The site on this LSM domain protein posed a mixed chemical problem. Its strands presented aromatic side chains, which suit nonpolar partners, beside acidic and other polar groups, which are costly to bury without hydrogen bonds or countercharges. The binder was a nanobody, numbered here sequentially along its chain. Every structure and every binding effect below was a computed prediction rather than a measurement.

Target sequence: MTYDEVKRFLHKKIIVTDIDGNRIKGIFTNTVSEYDTSSGKEEIELDAGKVFYGIPLDEIKDIIEIK

Starting nanobody: QVQLQESGGGLVAAGGSLRLSCAASGNLGILRFVGWYRQAPGKERELVASISIGGSTVYADSVKGRFTISRDNAKNTVYLAMASLKPEDTAVYYCAAIDRDKKYVPPYDEGVYDYWGQGTQVTVSS

Backbone model:
């Protein structure tokens, strides 16, 4: 996905489906620019409670909001 | 490779405030999380607060509302503002950092922190 596609989900509870089919639930807390990631790619940060996920935008297949 | 230097510790009266600083230097990797652990005499080392490169924060329940972690990426420095200090906050405070970019980062697990400072003493008198 692109930044323009993900930005509307910022600060929302979401489920991310990655390109491997993994589903990760959490709060979309921040984006991290490609200059600040070890991947060299823009990522989202996902707060899943005890753990945080850093997911590159090009590894995101789909996002749904949990209301 | 990364060296962490704490500062700002000392003796303070109960109800007082301190600000700890952690400056990172040396061959910098990406510091995914930078935070603070503390260890009181006879106790296990525990997380106090941690902040991600993106600005997401975690706090121990015992310090929520009293402590604020912040990050200045331009100075490569993390701050812990401690207010309403209590005698039970007396401990050695360690700066710690995670430099790995993983799909999965458990900031509450001290075993994932790659770099540790030498510690700074905070003593809160009654």
């Amino acid at each position: 996905m692109t930044y323009d596609e993900v930005k509307r989900f910022l600060h929302k509870k979401i489920i991310v489906t990655d390109i491997d089919g993994n589903r990760i639930k959490g709060i979309f807390t921040n984006t991290v620019s490609e200059y600040d990631t070890s991947s060299g790619k823009e990522e989202i940060e996902l707060d899943a409670g005890k753990v945080f996920y850093g997911i590159p935008l090009d590894e995101i297949k789909d996002i749904i909001e949990i209301k | 490779q990364v060296q962490l230097q704490e500062s700002g510790g000392g003796l303070v009266a109960a109800g007082g405030s301190l600000r700890l600083s952690c400056a990172a230097s040396g061959n910098l990797g990406i510091l995914r999380f930078v935070g603070w652990y503390r260890q009181a005499p006879g106790k296990e080392r525990e997380l106090v607060a941690s902040i991600s490169i993106g600005g997401s924060t975690v706090y121990a329940d015992s310090v929520k509302g009293r402590f604020t972690i912040s990050r200045d990426n331009a100075k490569n420095t993390v701050y812990l503002a401690m207010a309403s200090l209590k005698p039970e906050d007396t401990a050695v405070y360690y700066c710690a950092a995670i430099d790995r970019d993983k799909k999965y980062v458990p900031p509450y697990d001290e075993g994932v922190y790659d770099y540790w400072g030498q510690g700074t003493q905070v003593t809160v008198s009654s």

In the starting model, the binder's Phe33, Ser56, Val58 and Pro107 gathered around target Phe52, whose backbone was hydrogen-bonded to that of binder Val105. Binder Arg32 formed salt bridges with target Glu43 and Glu45, and binder Ser52 and Ser56 also hydrogen-bonded to that Glu45. Each candidate was made from, and compared with, the working design, meaning the best one so far. All swaps were in the binder.

With Val58→Tyr/Pro106→Asp, predicted binding held about steady. In CDR2, Tyr58 gave up the valine's contact with target Phe52 and hydrogen-bonded to target Asp47, while Asp106 in CDR3 settled against target Lys50. Binder Pro107 lost touch with target Phe52 and binder Ser52 gained it. Gains and losses may have cancelled, and the starting sequence remained the working design.

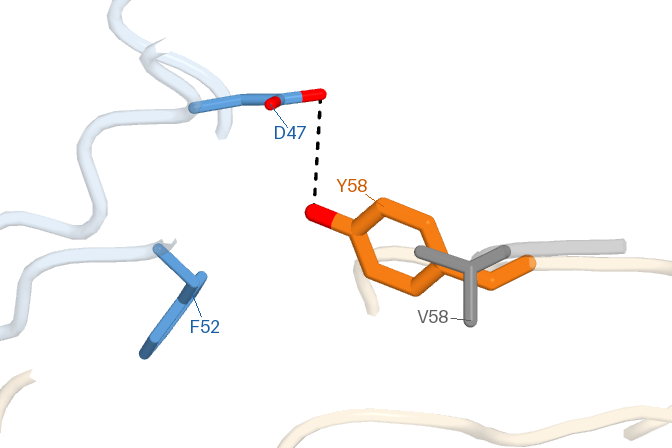
Val58→Tyr with target Asp47 and Phe52, showing the old side chain in gray, the new one in orange and target residues in blue. These views use one predicted model apiece and draw its polar contacts as dashes; the description keeps to bonds found in a majority of the models.

Under Gly29→Ser, the modelled interaction was essentially unaffected. This CDR1 glycine had no persistent target contact, and the serine only grazed target Asp36. Binder Ile30 left that aspartate as binder Arg100 reached target Thr37, an apparently even trade, and the swap was not kept.

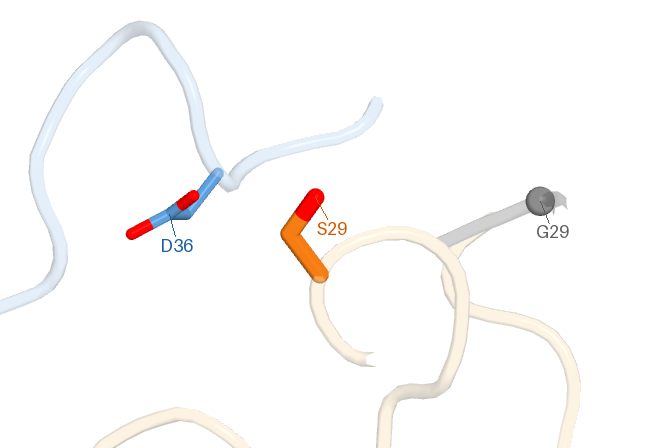
Gly29→Ser near target Asp36, with the old binder overlaid on the new pose.

Ile53→Val probably made no real difference to predicted affinity. Both side chains rested against target Val32 and Asp36, suggesting that the extra carbon of isoleucine contributed little at this CDR2 position. Ile53 was retained.

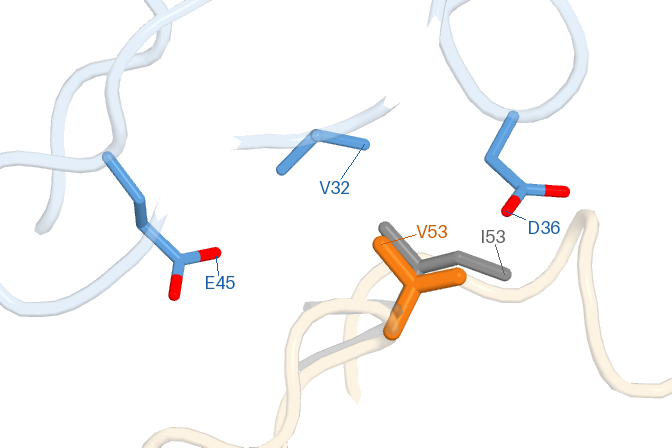
Ile53→Val with target Val32, Asp36 and Glu45.

The Gly54→Asp/Asp101→Asn/Lys102→Met candidate was modelled as a weaker binder, with no reliable placement on the target. Gly54 had lain close to target Asn30, Val32 and Glu45, where a new carboxylate could have met crowding and repulsion. The two CDR3 positions had made little or no contact, although their swaps could not be cleared of blame.

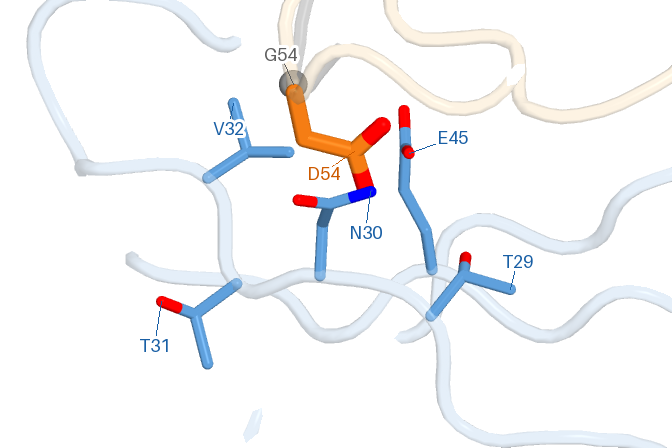
Gly54→Asp near target Asn30, Val32 and Glu45, with the variant overlaid on the earlier pose.

On introducing Val58→Ala/Pro107→Asp/Tyr108→Gly, predicted binding dropped, and the complex became uncertain. Val58 and Pro107 had flanked target Phe52, and Tyr108 had lain against target Lys50. Shrinking two side chains and placing a charge beside the aromatic ring plausibly removed too much nonpolar contact.

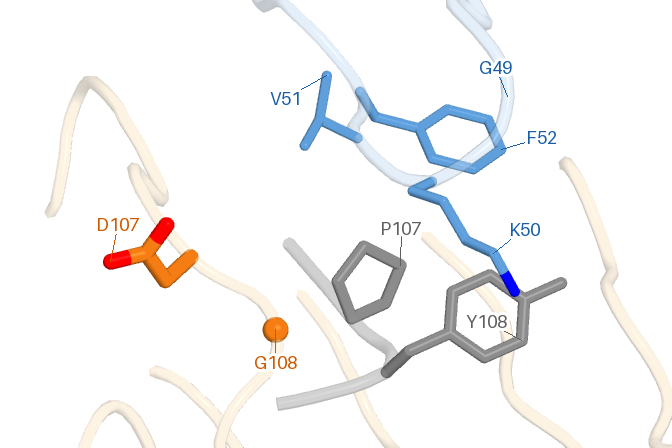
Pro107→Asp and Tyr108→Gly near target Lys50 and Phe52, with the variant overlaid on the earlier pose.

With Gly54→Lys/Tyr104→Trp/Pro107→Thr, the computed interaction was disfavoured, and no dependable binding mode emerged. The swaps altered contacts with target Tyr53 and Phe52, made by Tyr104 and Pro107 respectively, and put a long side chain where glycine had been. A positive charge near target Glu45 was evidently not enough to sustain this combination.

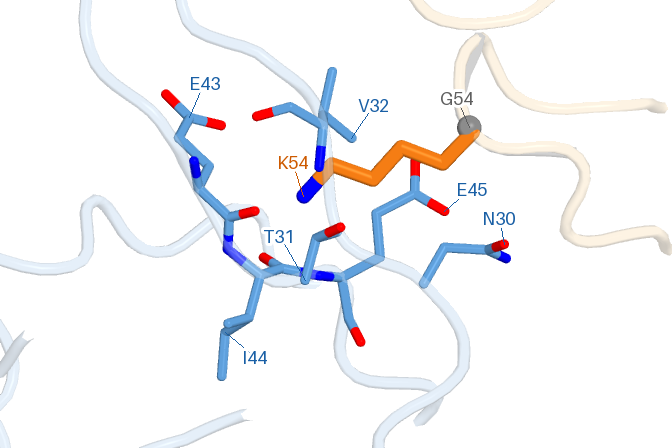
Gly54→Lys near target Val32, Glu43 and Glu45, with the variant overlaid on the earlier pose.

For Ile53→Tyr, the prediction was a probable loss in affinity, with the binder's position left unresolved. Isoleucine and valine had both fitted against target Val32 and Asp36, so the aromatic ring was probably too large or the wrong shape for that space.

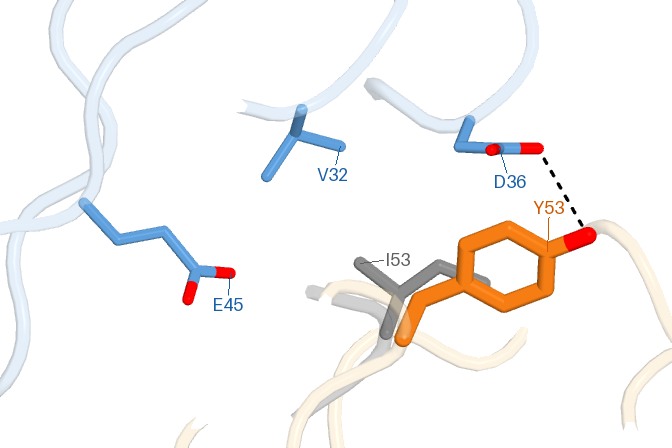
Ile53→Tyr with target Val32, Asp36 and Glu45.

The Gly54→Pro/Lys103→Arg/Val105→Phe candidate appeared a far stronger binder in the model and became the working design. Pro54 sat snugly against target Asn30, Val32 and Glu45, which glycine had only brushed. Phe105 kept the backbone hydrogen bond to target Phe52 and added close packing with it, whereas Arg103 remained marginal. Binder Pro106 also met target Val51, and binder Ile53 left target Val32. A compact, rigid proline and a larger nonpolar surface at 105 were both plausible contributors, but their shares could not be separated.

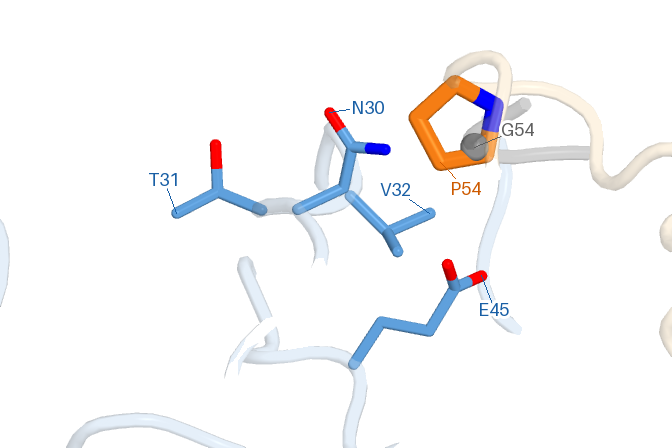
Gly54→Pro with target Asn30, Val32 and Glu45.

With Phe33→Leu/Arg103→Gln, predicted binding fell sharply, and no trustworthy complex was obtained. Phe33, in CDR1, had been in contact with target Phe52, while Arg103 had only skimmed target Gly54. Loss of the aromatic ring was the likelier cause, though removing a positive charge near an acidic surface may also have mattered.

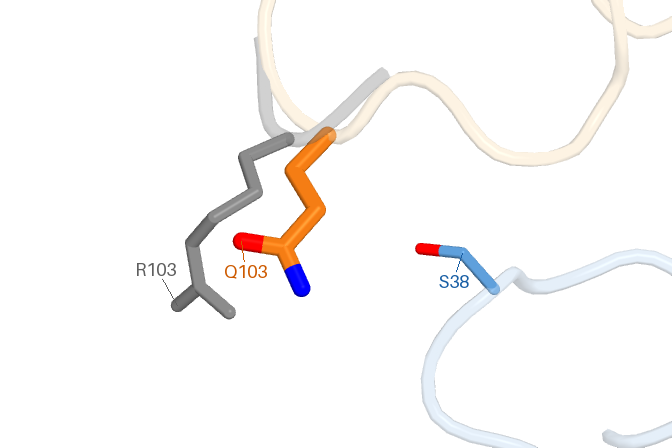
Arg103→Gln with target Ser38, the variant overlaid on the earlier pose.

Under Pro107→Leu, the modelled interaction was favoured, and the swap was carried forward. Both residues touched target Phe52, so the contacts alone did not explain the gain. Leucine may have fitted the ring better, and it supplied a backbone NH, which proline lacks.

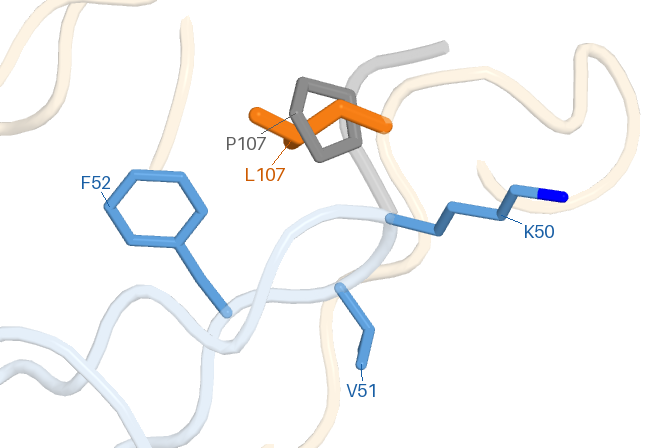
Pro107→Leu with target Lys50, Val51 and Phe52.

Phe33→Val brought a large loss in predicted affinity. The valine no longer reached target Phe52, and a backbone hydrogen bond that appeared between binder Leu107 and target Lys50 did not compensate. As a lone swap, it showed that Phe33 mattered, probably because of the reach and flat face of its ring.

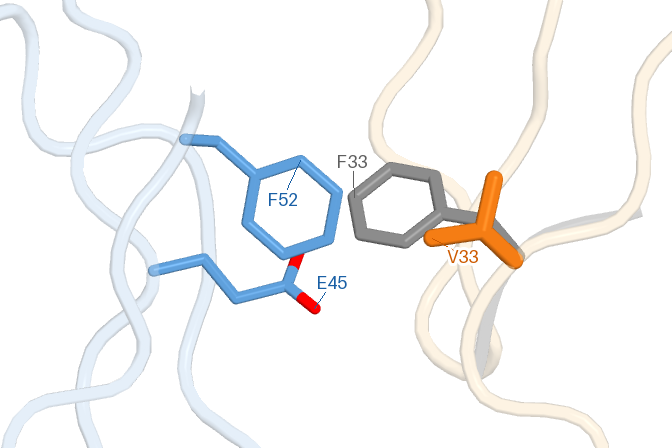
Phe33→Val with target Glu45 and Phe52.

The Phe33→Tyr/Ser52→Pro/Pro54→Met candidate was modelled as a far weaker binder and could not be placed with confidence. Proline at 52 removed the hydroxyl that had bonded to target Glu45, methionine replaced the compact ring lying against target Asn30 and Val32, and Tyr33 added a hydroxyl to the partner of target Phe52. Any of these could have been responsible.

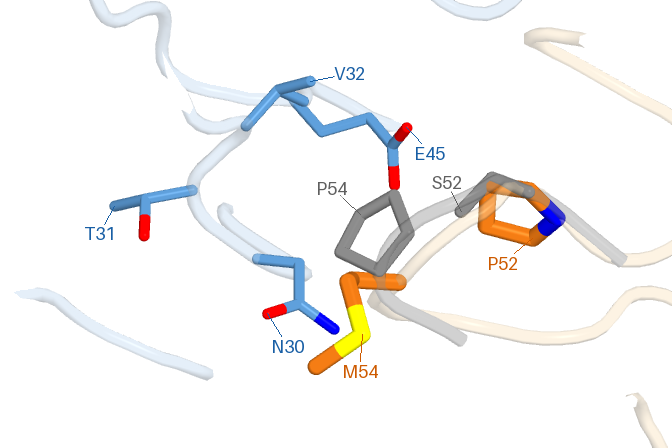
Pro54→Met and Ser52→Pro near target Asn30, Val32 and Glu45, with the variant overlaid on the earlier pose.

With Ser56→Thr/Tyr104→Val, predicted binding rose, and both swaps entered the working design. Ser56 had hydrogen-bonded to target Thr29 and Glu45. Thr56 bonded to target Asn30 and Glu45 and nestled against target Thr29 and Phe52, consistent with a hydroxyl and a methyl group each finding suitable partners. Val104 kept the tyrosine's contact with target Tyr53 but not with target Val51. The contacts pointed to threonine, although neither swap was tested alone.

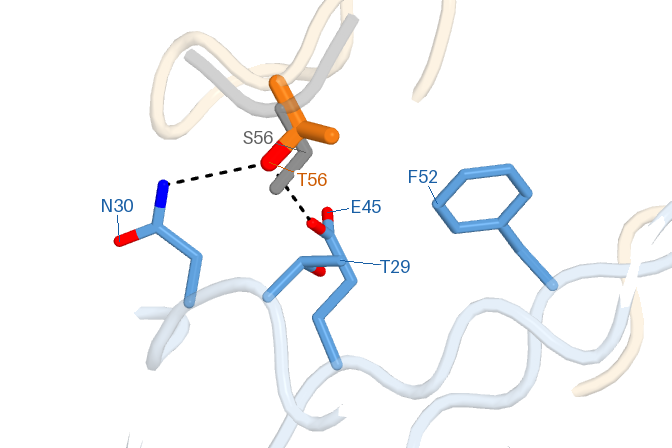
Ser56→Thr with target Thr29, Asn30, Glu45 and Phe52.

Under Phe105→Asn, the computed interaction was strongly disfavoured. Asn105 preserved both the backbone hydrogen bond and the contact with target Phe52, but a small polar amide was presumably a poor substitute for a nonpolar ring there. Elsewhere, binder Arg32 lost contact with target Val32, and binder Arg100 lost its hydrogen bond to the backbone of target Tyr35.

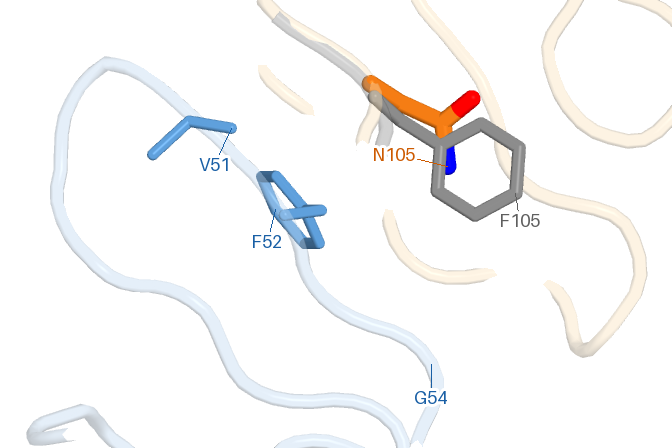
Phe105→Asn with target Val51, Phe52 and Gly54.

For Phe33→His/Lys102→Glu/Leu107→Pro, the prediction was a large loss in affinity, accompanied by a different pose. His33 and Glu102 made no lasting target contact. Pro107 lacked the leucine's backbone bond to target Lys50 and its contact with target Phe52, and merely brushed target Tyr53. Disturbing two partners of target Phe52 at once probably helped to dislodge the binder.

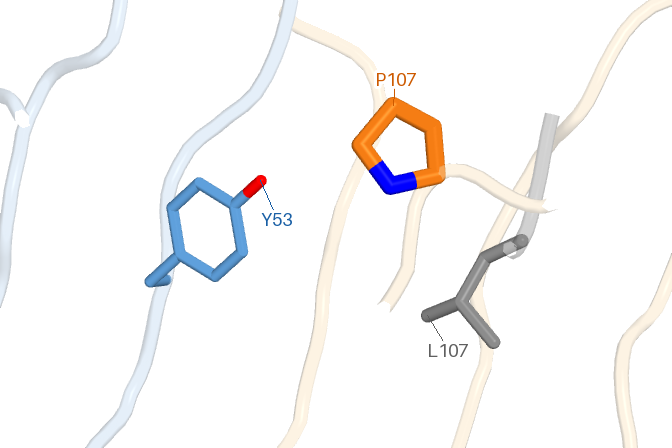
Leu107→Pro near target Tyr53, with the old binder overlaid on the new pose.

The Leu107→Thr candidate was seemingly a weaker binder in the model. Threonine still touched target Phe52, but the backbone bond to target Lys50 disappeared, and a new contact between binder Pro106 and target Val51 did not make up for it. Since threonine also has a backbone NH, leucine's advantage probably depended on its larger nonpolar side chain.

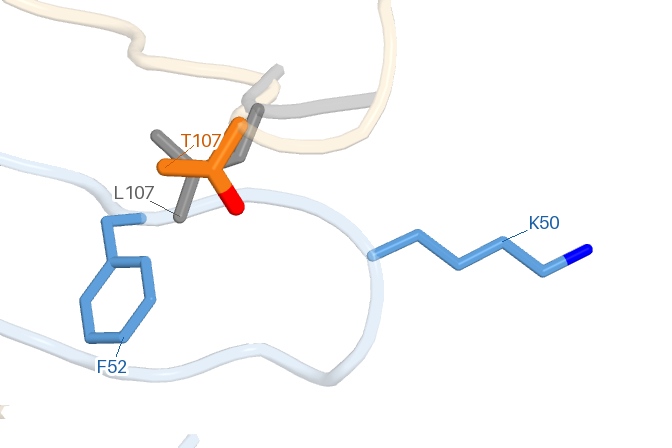
Leu107→Thr with target Lys50 and Phe52.

With Asp99→Leu/Val112→Ala, predicted binding stayed about level. Neither CDR3 position engaged the target consistently before or after, which probably explained why even the loss of a charge was tolerated. The swaps were not adopted.

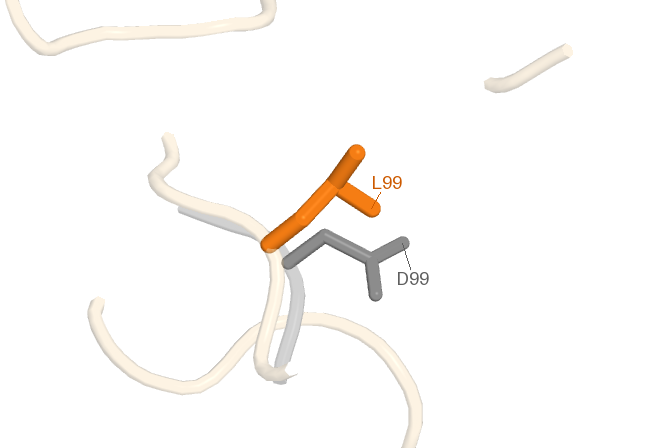
Asp99→Leu, with no target residue close enough to be drawn.

Under Tyr108→Trp, the modelled interaction was practically unchanged. Either ring lay against target Lys50, whose long side chain suits an aromatic face, and the larger indole found no further partner. Tyr108 stayed in the working design.

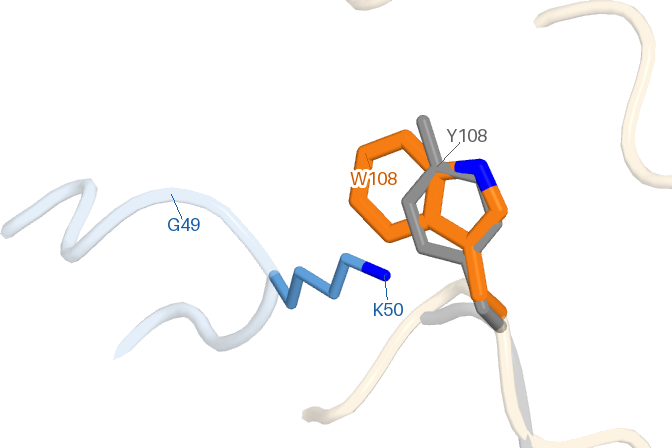
Tyr108→Trp with target Gly49 and Lys50.

Ile53→Val/Gly55→Trp/Tyr108→Leu led to a large loss in predicted affinity and left no credible binding mode. Valine at 53 had been tolerated alone in the starting design, so suspicion fell on the other swaps. Tryptophan may have crowded CDR2 where Gly55 had just grazed target Asn30, and leucine removed the ring beside target Lys50.

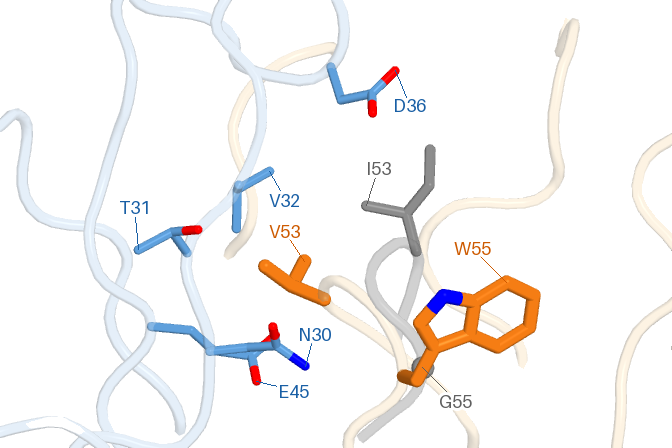
Gly55→Trp and Ile53→Val near target Asn30, Val32 and Asp36, with the variant overlaid on the earlier pose.

The best design overall carried Gly54→Pro/Ser56→Thr/Lys103→Arg/Tyr104→Val/Val105→Phe/Pro107→Leu. It was predicted to bind far better than the starting nanobody, with a confidently modelled interface. In that model, binder Arg103 also formed a salt bridge with target Glu59 and a backbone hydrogen bond with target Gly54.

Final sequence: QVQLQESGGGLVAAGGSLRLSCAASGNLGILRFVGWYRQAPGKERELVASISIPGTTVYADSVKGRFTISRDNAKNTVYLAMASLKPEDTAVYYCAAIDRDKRVFPLYDEGVYDYWGQGTQVTVSS

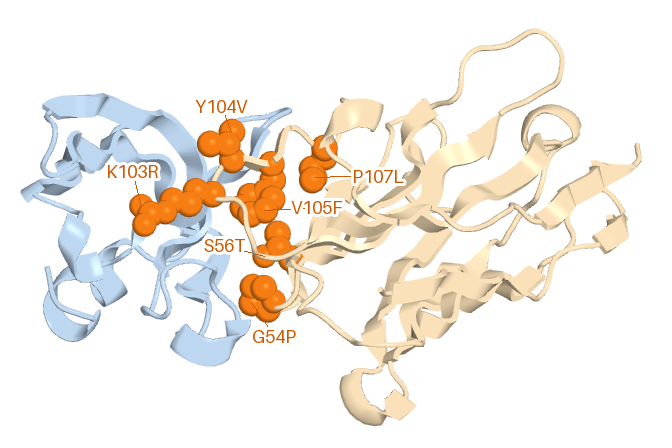
The final complex, with the target in pale blue, the binder in pale orange and side chains that differ from the start as orange spheres.

Taken together, the predictions favoured a nonpolar enclosure for target Phe52, built from binder Phe33, Phe105 and Leu107 with support from Val58. Single swaps to smaller or more polar residues at 33, 105 and 107 all weakened modelled binding. Backbone hydrogen bonds from binder 105 and 107 to target Phe52 and Lys50 accompanied this packing. In CDR2, the favoured arrangement had a modest aliphatic residue at 53, proline at 54 against target Asn30 and Val32, and hydroxyl groups from Ser52 and Thr56 directed at target Glu45. Binder Arg32 and Arg103 supplied countercharges for target Glu43 and Glu59, and either tyrosine or tryptophan at 108 served beside target Lys50.

The predictions argued against replacing Phe33 or putting an aromatic ring at binder position 53. Less certainly, because those swaps came in combinations, they also disfavoured charged or long side chains at 54, bulk at 55, proline at 52 and loss of the ring at 108. The swaps tried at binder positions 29, 99 and 112 offered no predicted benefit.